# Fitting a helical minibinder to a DUF222 domain

The starting design was a 72-residue, three-helix minibinder aimed at a DUF222 domain-containing protein from Actinomycetes. Every structure and binding outcome here was computed, not measured.

Target sequence: MEPSGLGPAGDVALLAHMLRADRADVASYARVLTGTLAGALPEGMVEVEQRRGLADRMAGREGRAVALVVHGLDRELELREGARGMVEAQVRQVVRGVVISRKAVGIDEWLHALAEDLARIAARDAAARAALERFLGT

Starting design: QDDIEIVEKFLRRFIREAQRYKGGGNSEIIIAGIIEFYIAKVLIEKESDPEERSEILRRVKSKFAKLIKELQ

Computed backbone of the complex, before any changes:
């Protein structure tokens, strides 16, 4: 059996399967994006949608993360809780603050788009670049 | 092209190793590691200087070893 990279369709399916089997949920992605990568992402770039039930509201808890949106340079990258707890990914093209198209994508394409936007931000923002370089170097 | 394939090989190896430790509360480590490999791939795609691409690859190898250690 020949080893393969993430270019072939089989490797993309393996990644998606592993992330589903590991029970990666929106909250896990949100914690990475707002914690581990916080310095590489400008403030306000990641928005997290919480679902609060009555018990959560009465206890003052924030509830559970059910979606997140990364506001890239010319697009929005969404992860949302879908059927059976699976994470669904979408890329939205944005022009002058208006969403002009939406495309459901696989997690591979979503992650690539995220990496592209992180690299583009780092090219324009010295603090973000330093944070990204530190993240890659640690 | 060849440098990108090296990063993809490390990512595939990381995925295989991560499957051995699934369910251990490691989702954040796994997600962060996957994102880092994608960032490295994009940086290599944009980098025209072979010496800079080699430096990125050295960081990828070091990070792979560190991530595997964190999973254990």
């Amino acid at each position: 059996m020949e080893p393969s990279g993430l270019g072939p369709a089989g490797d993309v399916a393996l990644l998606a399967h592993m992330l589903r089997a590991d029970r990666a949920d929106v909250a896990s992605y949100a914690r990475v994006l707002t914690g581990t990568l916080a310095g590489a992402l400008p403030e306000g770039m990641v928005e997290v949608e919480q679902r609060r039930g009555l018990a959560d509201r009465m206890a003052g808890r924030e509830g559970r993360a059910v979606a997140l949106v990364v506001h890239g340079l010319d697009r929005e990258l969404e992860l949302r809780e879908g059927a059976r707890g699976m994470v669904e990914a979408q890329v939205r093209q944005v022009v002058r603050g208006v969403v002009i198209s939406r495309k459901a994508v696989g997690i591979d394409e979503w992650l690539h788009a995220l990496a592209e936007d992180l690299a583009r931000i780092a090219a324009r923002d010295a603090a973000a670049r330093a944070a990204l370089e530190r993240f890659l170097g640690t | 092209q060849d440098d990108i394939e090296i990063v993809e090989k490390f990512l595939r190896r990381f995925i295989r190793e991560a499957q051995r430790y699934k369910g251990g509360g490691n989702s954040e480590i796994i997600i962060a590691g996957i994102i880092e490999f994608y960032i490295a791939k994009v940086l290599i795609e944009k980098e025209s200087d072979p010496e800079e691409r080699s430096e990125i690859l050295r960081r990828v190898k070091s990070k792979f070893a560190k991530l595997i250690k964190e999973l254990q």

The binder's second helix supplied most of the interface. Its Ile30, Ile31, Ile34, Ile35 and Ile39 covered a hydrophobic surface that included target Met18, Val32, Leu114 and Phe135. Around them, Ser27 hydrogen bonded to target Asp22, Glu28 formed a salt bridge with target Arg31, and Tyr38 hydrogen bonded to target Asp108. The first helix leaned in around Ile15, while the third only grazed the surface.

Each candidate carried several swaps and was compared with the incumbent, the best design up to that point. Residues belong to the binder unless marked as the target's.

## The second helix and its flanks

The first candidate changed asparagine 26 to phenylalanine, tyrosine 38 to phenylalanine, valine 42 to leucine and arginine 59 to serine. Its predicted binding strength was far lower than the incumbent's. The binder sat differently, with Phe38 on target Val32, Thr36 and Phe135, and Leu42 near target Arg31. Phenylalanine lacks tyrosine's hydroxyl, so losing the bond to target Asp108 may have helped unseat it.

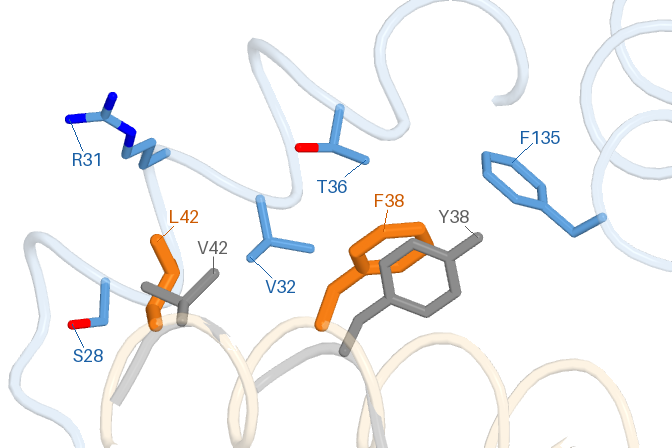
Tyrosine 38 to phenylalanine and valine 42 to leucine, overlaid in the new pose, with old side chains gray, new ones orange, and target Arg31, Val32 and Phe135 blue. Only one of the repeated predictions is pictured each time, with dashes for its possible hydrogen bonds; the text goes by what most predictions agree on, which may be fewer bonds.

After arginine 12 to tryptophan, isoleucine 39 to threonine, glutamate 45 to glutamine and lysine 63 to arginine, modelled binding was worse than the incumbent's. Ile39 had reached target Ala115, Leu118, Leu132, Phe135 and Leu136, but Thr39 kept only the alanine. A smaller, polar side chain probably suited this oily pocket poorly.

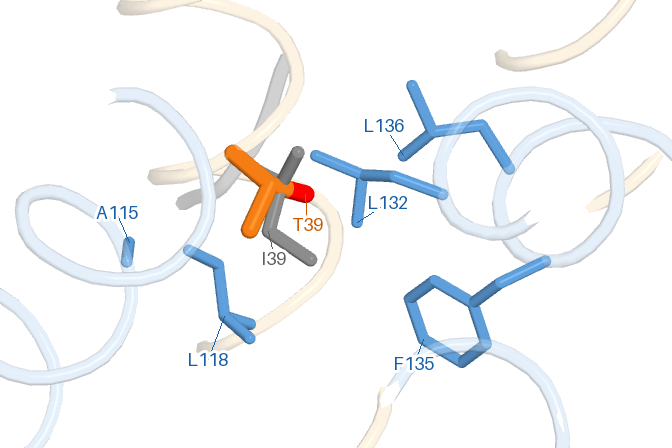
Isoleucine 39 to threonine among target Ala115, Leu118, Leu132 and Phe135.

Swapping glutamine 19 to phenylalanine, serine 27 to histidine, leucine 43 to isoleucine and glutamate 45 to glutamine roughly preserved predicted binding. His27 retained serine's hydrogen bonds to target Asp22, and Phe19 lay on target Met18 as glutamine had. With no clear gain, the incumbent stayed.

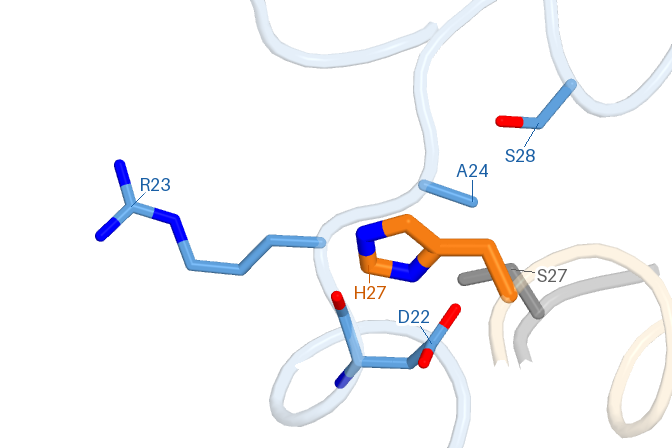
Serine 27 to histidine beside target Asp22 and Ala24.

Together, arginine 12 to alanine, isoleucine 35 to glutamine, leucine 43 to valine and lysine 66 to leucine were expected to weaken binding greatly. The candidate could not be placed reliably, leaving its contacts unknown. Ile35 had rested on target Leu37 and Leu114, where a buried amide would probably lack hydrogen-bond partners.

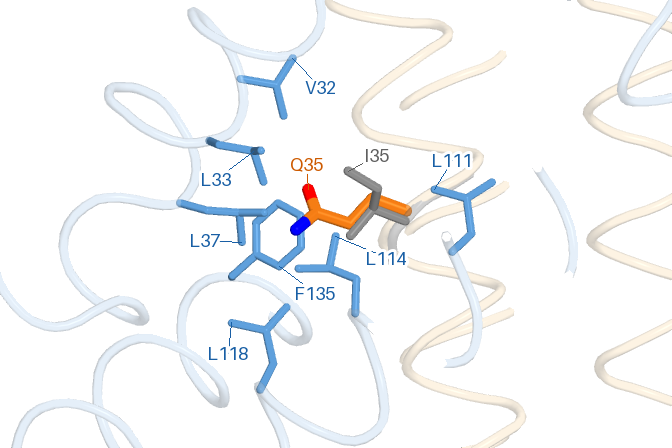
Isoleucine 35 to glutamine, overlaid on the incumbent's pose near target Leu37 and Leu114.

With isoleucine 15 to leucine, alanine 32 to valine and leucine 43 to glutamine, computed binding strength fell far below the incumbent's. No dependable pose emerged. Ile15 had fitted against target Leu6, Leu14, Leu15 and Met18, and Ala32 against target Val32. Even conservative swaps alter shape, though these contacts did not single out a cause.

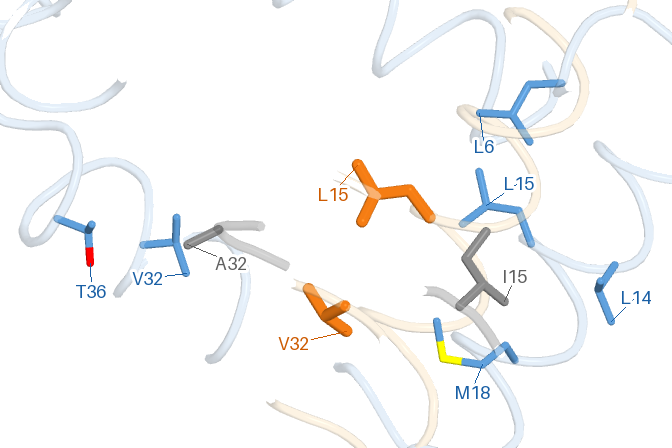
Isoleucine 15 to leucine and alanine 32 to valine, overlaid on the incumbent's pose near target Leu14, Met18 and Val32.

Following glutamate 8 to aspartate, leucine 11 to isoleucine and glutamate 28 to leucine, predicted binding was about on par with the incumbent's, and the swaps were set aside. Leu28 gave up the salt bridge but lay against target Ser28, Arg31 and Val32, suggesting that nonpolar contact could stand in for the charge pair.

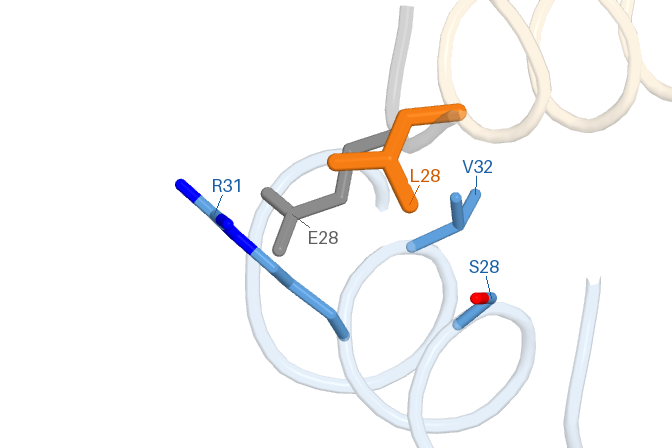
Glutamate 28 to leucine beside target Ser28, Arg31 and Val32.

## The hydrophobic centre and its polar rim

The next candidate combined isoleucine 15 to tryptophan, lysine 22 to isoleucine, isoleucine 35 to tryptophan and glutamate 45 to asparagine. The predicted consequence was greatly weakened binding, with no trustworthy placement. Both isoleucines had nestled against target leucines, where broad, rigid indole rings may not have fitted.

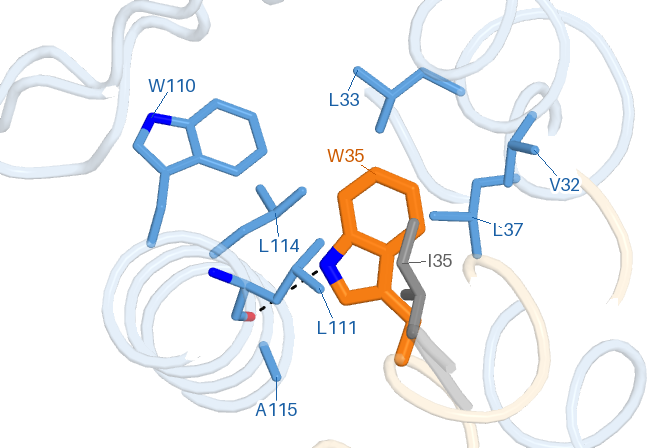
Isoleucine 35 to tryptophan with target Leu33, Leu37, Leu111 and Leu114.

Changing leucine 11 to methionine, isoleucine 30 to arginine, isoleucine 35 to tyrosine and valine 42 to arginine was expected to impair binding severely. The pose was uncertain. Ile30 had touched target Met18, and Val42 target Ala115 and Glu116. Long, charged replacements there, or a bulky ring at position 35, could each have disrupted the packing.

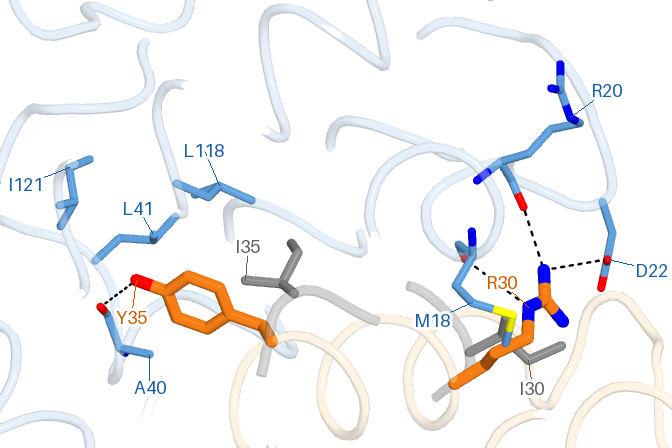
Isoleucine 35 to tyrosine and isoleucine 30 to arginine with target Met18, Asp22, Leu41 and Leu118.

For arginine 12 to glutamate, serine 27 to threonine and tyrosine 38 to histidine, modelled binding strength seemed level with that of the incumbent, which was retained. Thr27 still hydrogen bonded to target Asp22, and His38 bonded to target Asp108 and His112. Keeping these polar links may explain the tolerance, even with Glu12 near the like-charged target Asp11.

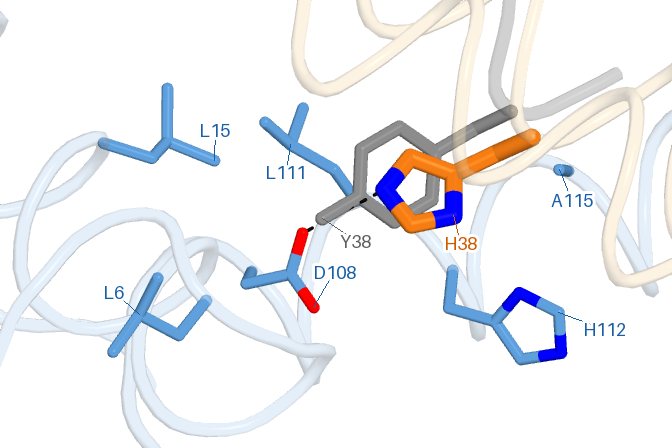
Tyrosine 38 to histidine beside target Asp108, Leu111 and His112.

After glutamate 8 to tryptophan, isoleucine 30 to histidine and leucine 43 to lysine, computed binding was worse than the incumbent's. Trp8 found target Pro8, Asp11 and Val12, and His30 hydrogen bonded to target Asp22. However, positions 15 and 30 both left target Met18, a loss that may have outweighed the additions.

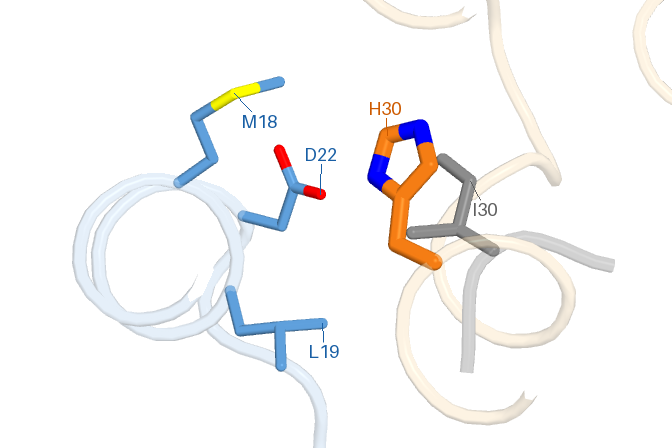
Isoleucine 30 to histidine near target Met18, Leu19 and Asp22.

The predicted consequence of arginine 12 to glutamine, valine 42 to alanine and lysine 66 to proline was much weaker binding. The binder shifted, and Ala42 only brushed target Ala119 where valine had sat on target Ala115 and Glu116. Proline, lacking a backbone amide hydrogen, may also have disturbed the third helix.

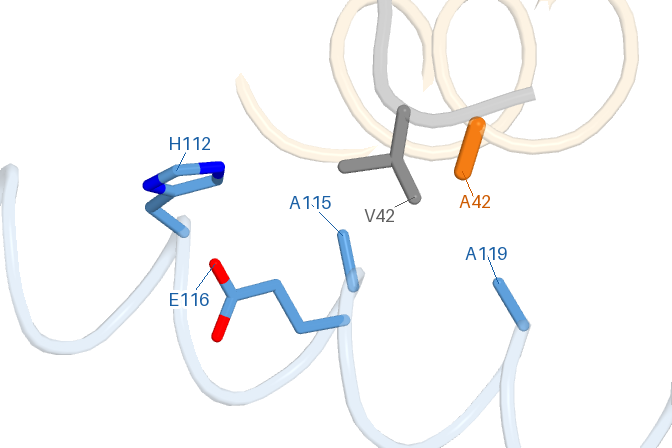
Valine 42 to alanine near target Ala115, Glu116 and Ala119.

A candidate with asparagine 26 to histidine, glutamate 28 to leucine, isoleucine 30 to methionine and isoleucine 35 to tryptophan was expected to bind far more weakly. It had no reliable pose. Since Leu28 had been tolerated earlier, likelier causes included disturbed packing at position 30 and crowding of target Leu37 and Leu114 by Trp35.

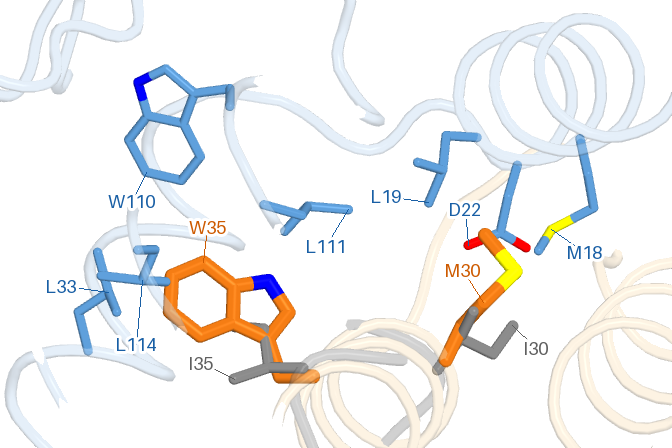
Isoleucine 35 to tryptophan and isoleucine 30 to methionine, overlaid on the incumbent's pose near target Met18, Leu111 and Leu114.

## The surface around target Val32 and Phe135

With alanine 32 to glutamate, glutamate 45 to proline and arginine 59 to lysine, predicted binding strength was far below the incumbent's. Placement was again uncertain. Glu32 would have brought a charge to alanine's spot against target Val32, and Pro45 may have distorted the second helix.

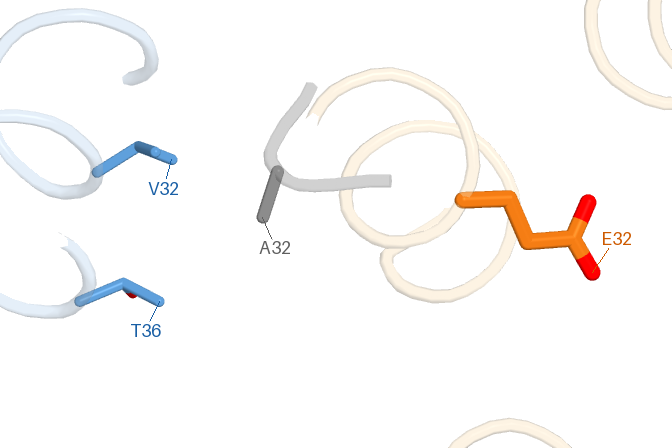
Alanine 32 to glutamate, overlaid on the incumbent's pose beside target Val32 and Thr36.

After glycine 24 to glutamine, isoleucine 31 to tyrosine and glutamate 36 to leucine, modelled binding was better than the incumbent's. Tyr31 kept isoleucine's contacts with target Ser28 and Tyr29, left target Val32 and added a hydrogen bond to target Asp25. Leu36 replaced a carboxylate beside target Phe135, plausibly a better match for that nonpolar ring. Gln24, in a loop, made no lasting contact. No swap could be credited alone, and all three passed into the new incumbent.

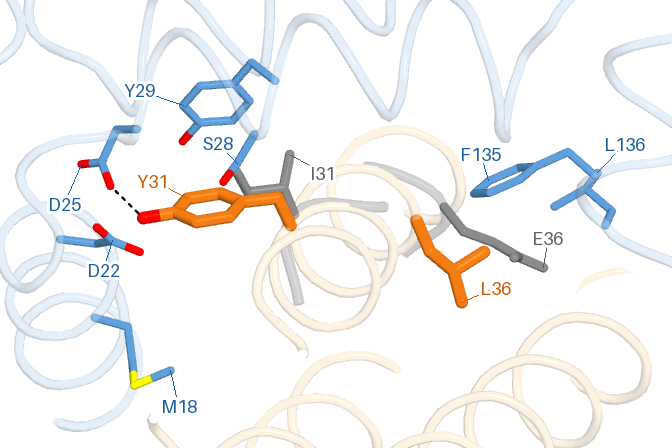
Isoleucine 31 to tyrosine and glutamate 36 to leucine with target Asp25, Tyr29 and Phe135.

## Along the first and second helices

Swapping isoleucine 34 to lysine, tyrosine 38 to histidine and lysine 63 to arginine weakened predicted binding relative to this new incumbent. The pose shifted, position 34 moved from target Leu15 to target Leu111, and His38 lacked tyrosine's hydrogen bond to target Asp108. Histidine had been tolerated there before, making lysine's charge among leucines the likelier problem.

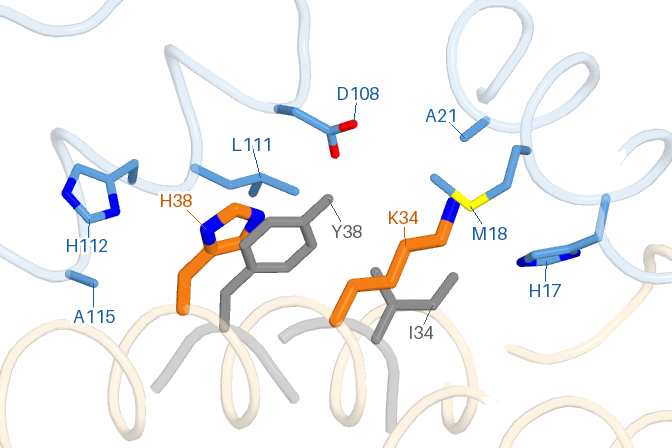
Tyrosine 38 to histidine and isoleucine 34 to lysine with target Asp108, Leu111 and His112.

Together, glutamate 8 to lysine, arginine 12 to histidine, isoleucine 39 to alanine and glutamate 45 to proline were expected to weaken binding sharply. No convincing pose resulted. Alanine probably could not fill the space Ile39 had occupied against target Leu118, Leu132 and Phe135, although proline in the helix offered another explanation.

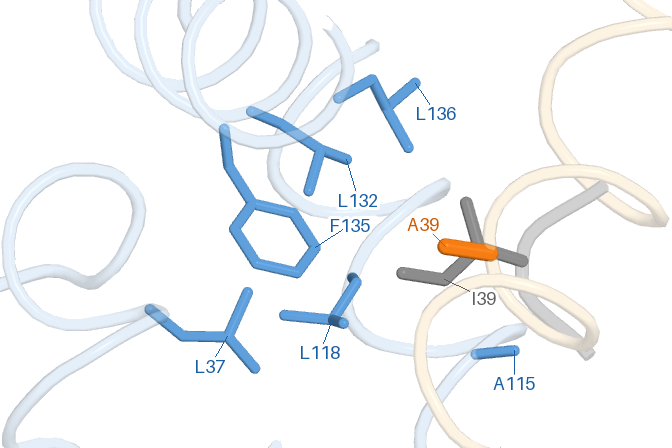
Isoleucine 39 to alanine among target Leu118, Leu132 and Phe135.

For glutamate 8 to asparagine, arginine 12 to serine and lysine 41 to threonine, computed binding strength was lower than the incumbent's. Ser12 made a hydrogen bond where arginine had formed a salt bridge with target Asp11, and Asn8 scarcely reached target Pro8, on which glutamate had rested. Position 41 stayed off the interface. More distant losses, including the bond from Tyr31 to target Asp25, may have contributed.

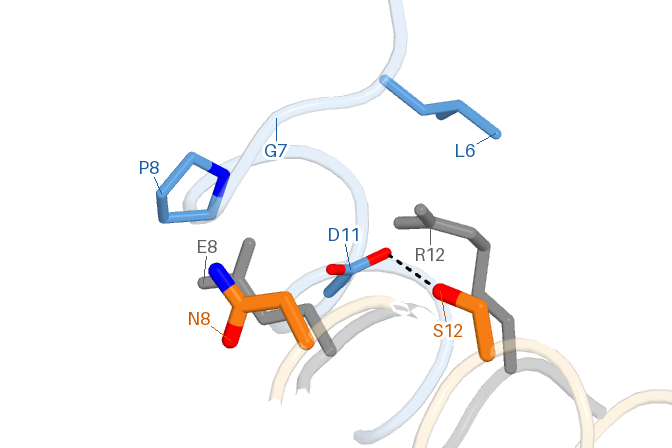
Glutamate 8 to asparagine and arginine 12 to serine near target Pro8 and Asp11.

## Binder position 32 and its neighbours

Following glutamate 28 to isoleucine, alanine 32 to tyrosine, valine 42 to asparagine and glutamate 45 to aspartate, predicted binding was far worse than the incumbent's. The candidate could not be positioned with confidence. Isoleucine could not reproduce the hydrogen bond from Glu28 to target Thr36, and a rigid ring may have crowded target Val32. Asparagine also made valine's contact site on target Ala115 polar and, like aspartate, is a poor helix former.

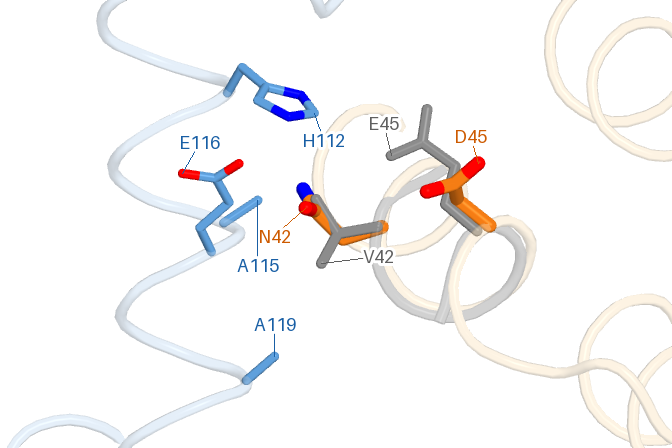
Valine 42 to asparagine and glutamate 45 to aspartate, overlaid on the incumbent's pose near target His112, Ala115 and Glu116.

Another candidate changed tyrosine 31 to isoleucine, alanine 32 to glutamine, lysine 41 to leucine and lysine 63 to arginine. The predicted consequence was strengthened binding, and it became the incumbent. The restored Ile31 gave up the bond to target Asp25 but gained target Leu19 and Val32. Gln32 extended alanine's reach from target Val32 to target Thr36 and Phe135, perhaps because it is flexible and neutral, a combination that valine, glutamate and tyrosine lack. Arg63 kept lysine's hydrogen bond to the backbone of target Phe135, while Leu41 had no persistent contact. The gain belonged to the set as a whole.

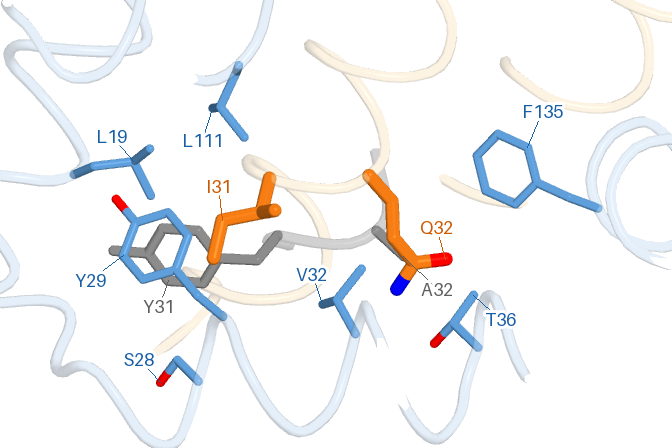
Tyrosine 31 to isoleucine and alanine 32 to glutamine with target Leu19, Val32, Thr36 and Phe135.

## The whole interface

That candidate was the best overall and was predicted to bind better than the starting design. It carried Gln24, Gln32, Leu36, Leu41 and Arg63, with position 31 back at isoleucine.

Final design: QDDIEIVEKFLRRFIREAQRYKGQGNSEIIIQGIILFYIALVLIEKESDPEERSEILRRVKSRFAKLIKELQ

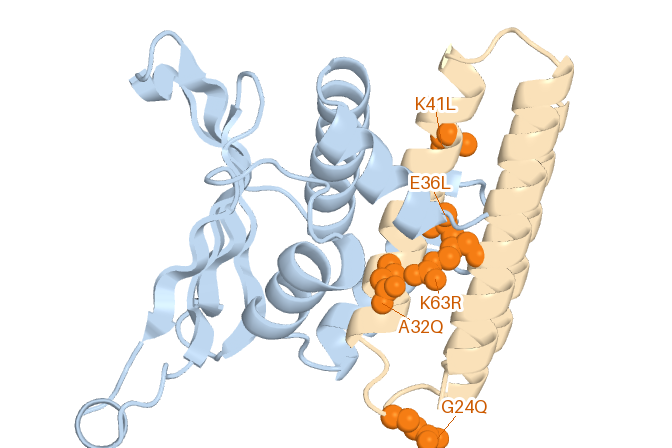
The final complex, with the target pale blue, the binder pale orange and side chains that differ from the start as orange spheres.

Because swaps came in groups, preferences at single positions remained inferences. The predictions favored an aliphatic core of isoleucines at binder positions 15, 30, 34, 35 and 39, with valine at 42, matched to the target's leucine-rich surface. Position 31 accepted isoleucine or tyrosine. Near target Phe135, the favored design had uncharged side chains: flexible glutamine at 32 and leucine at 36.

The rim was more forgiving in the models. Serine, threonine or histidine served at 27, glutamate or leucine at 28, and tyrosine or, in one setting, histidine at 38. The predictions argued against aromatic or polar residues at 35, smaller ones at 39, charges at 30, 32 or 34, and proline within a helix.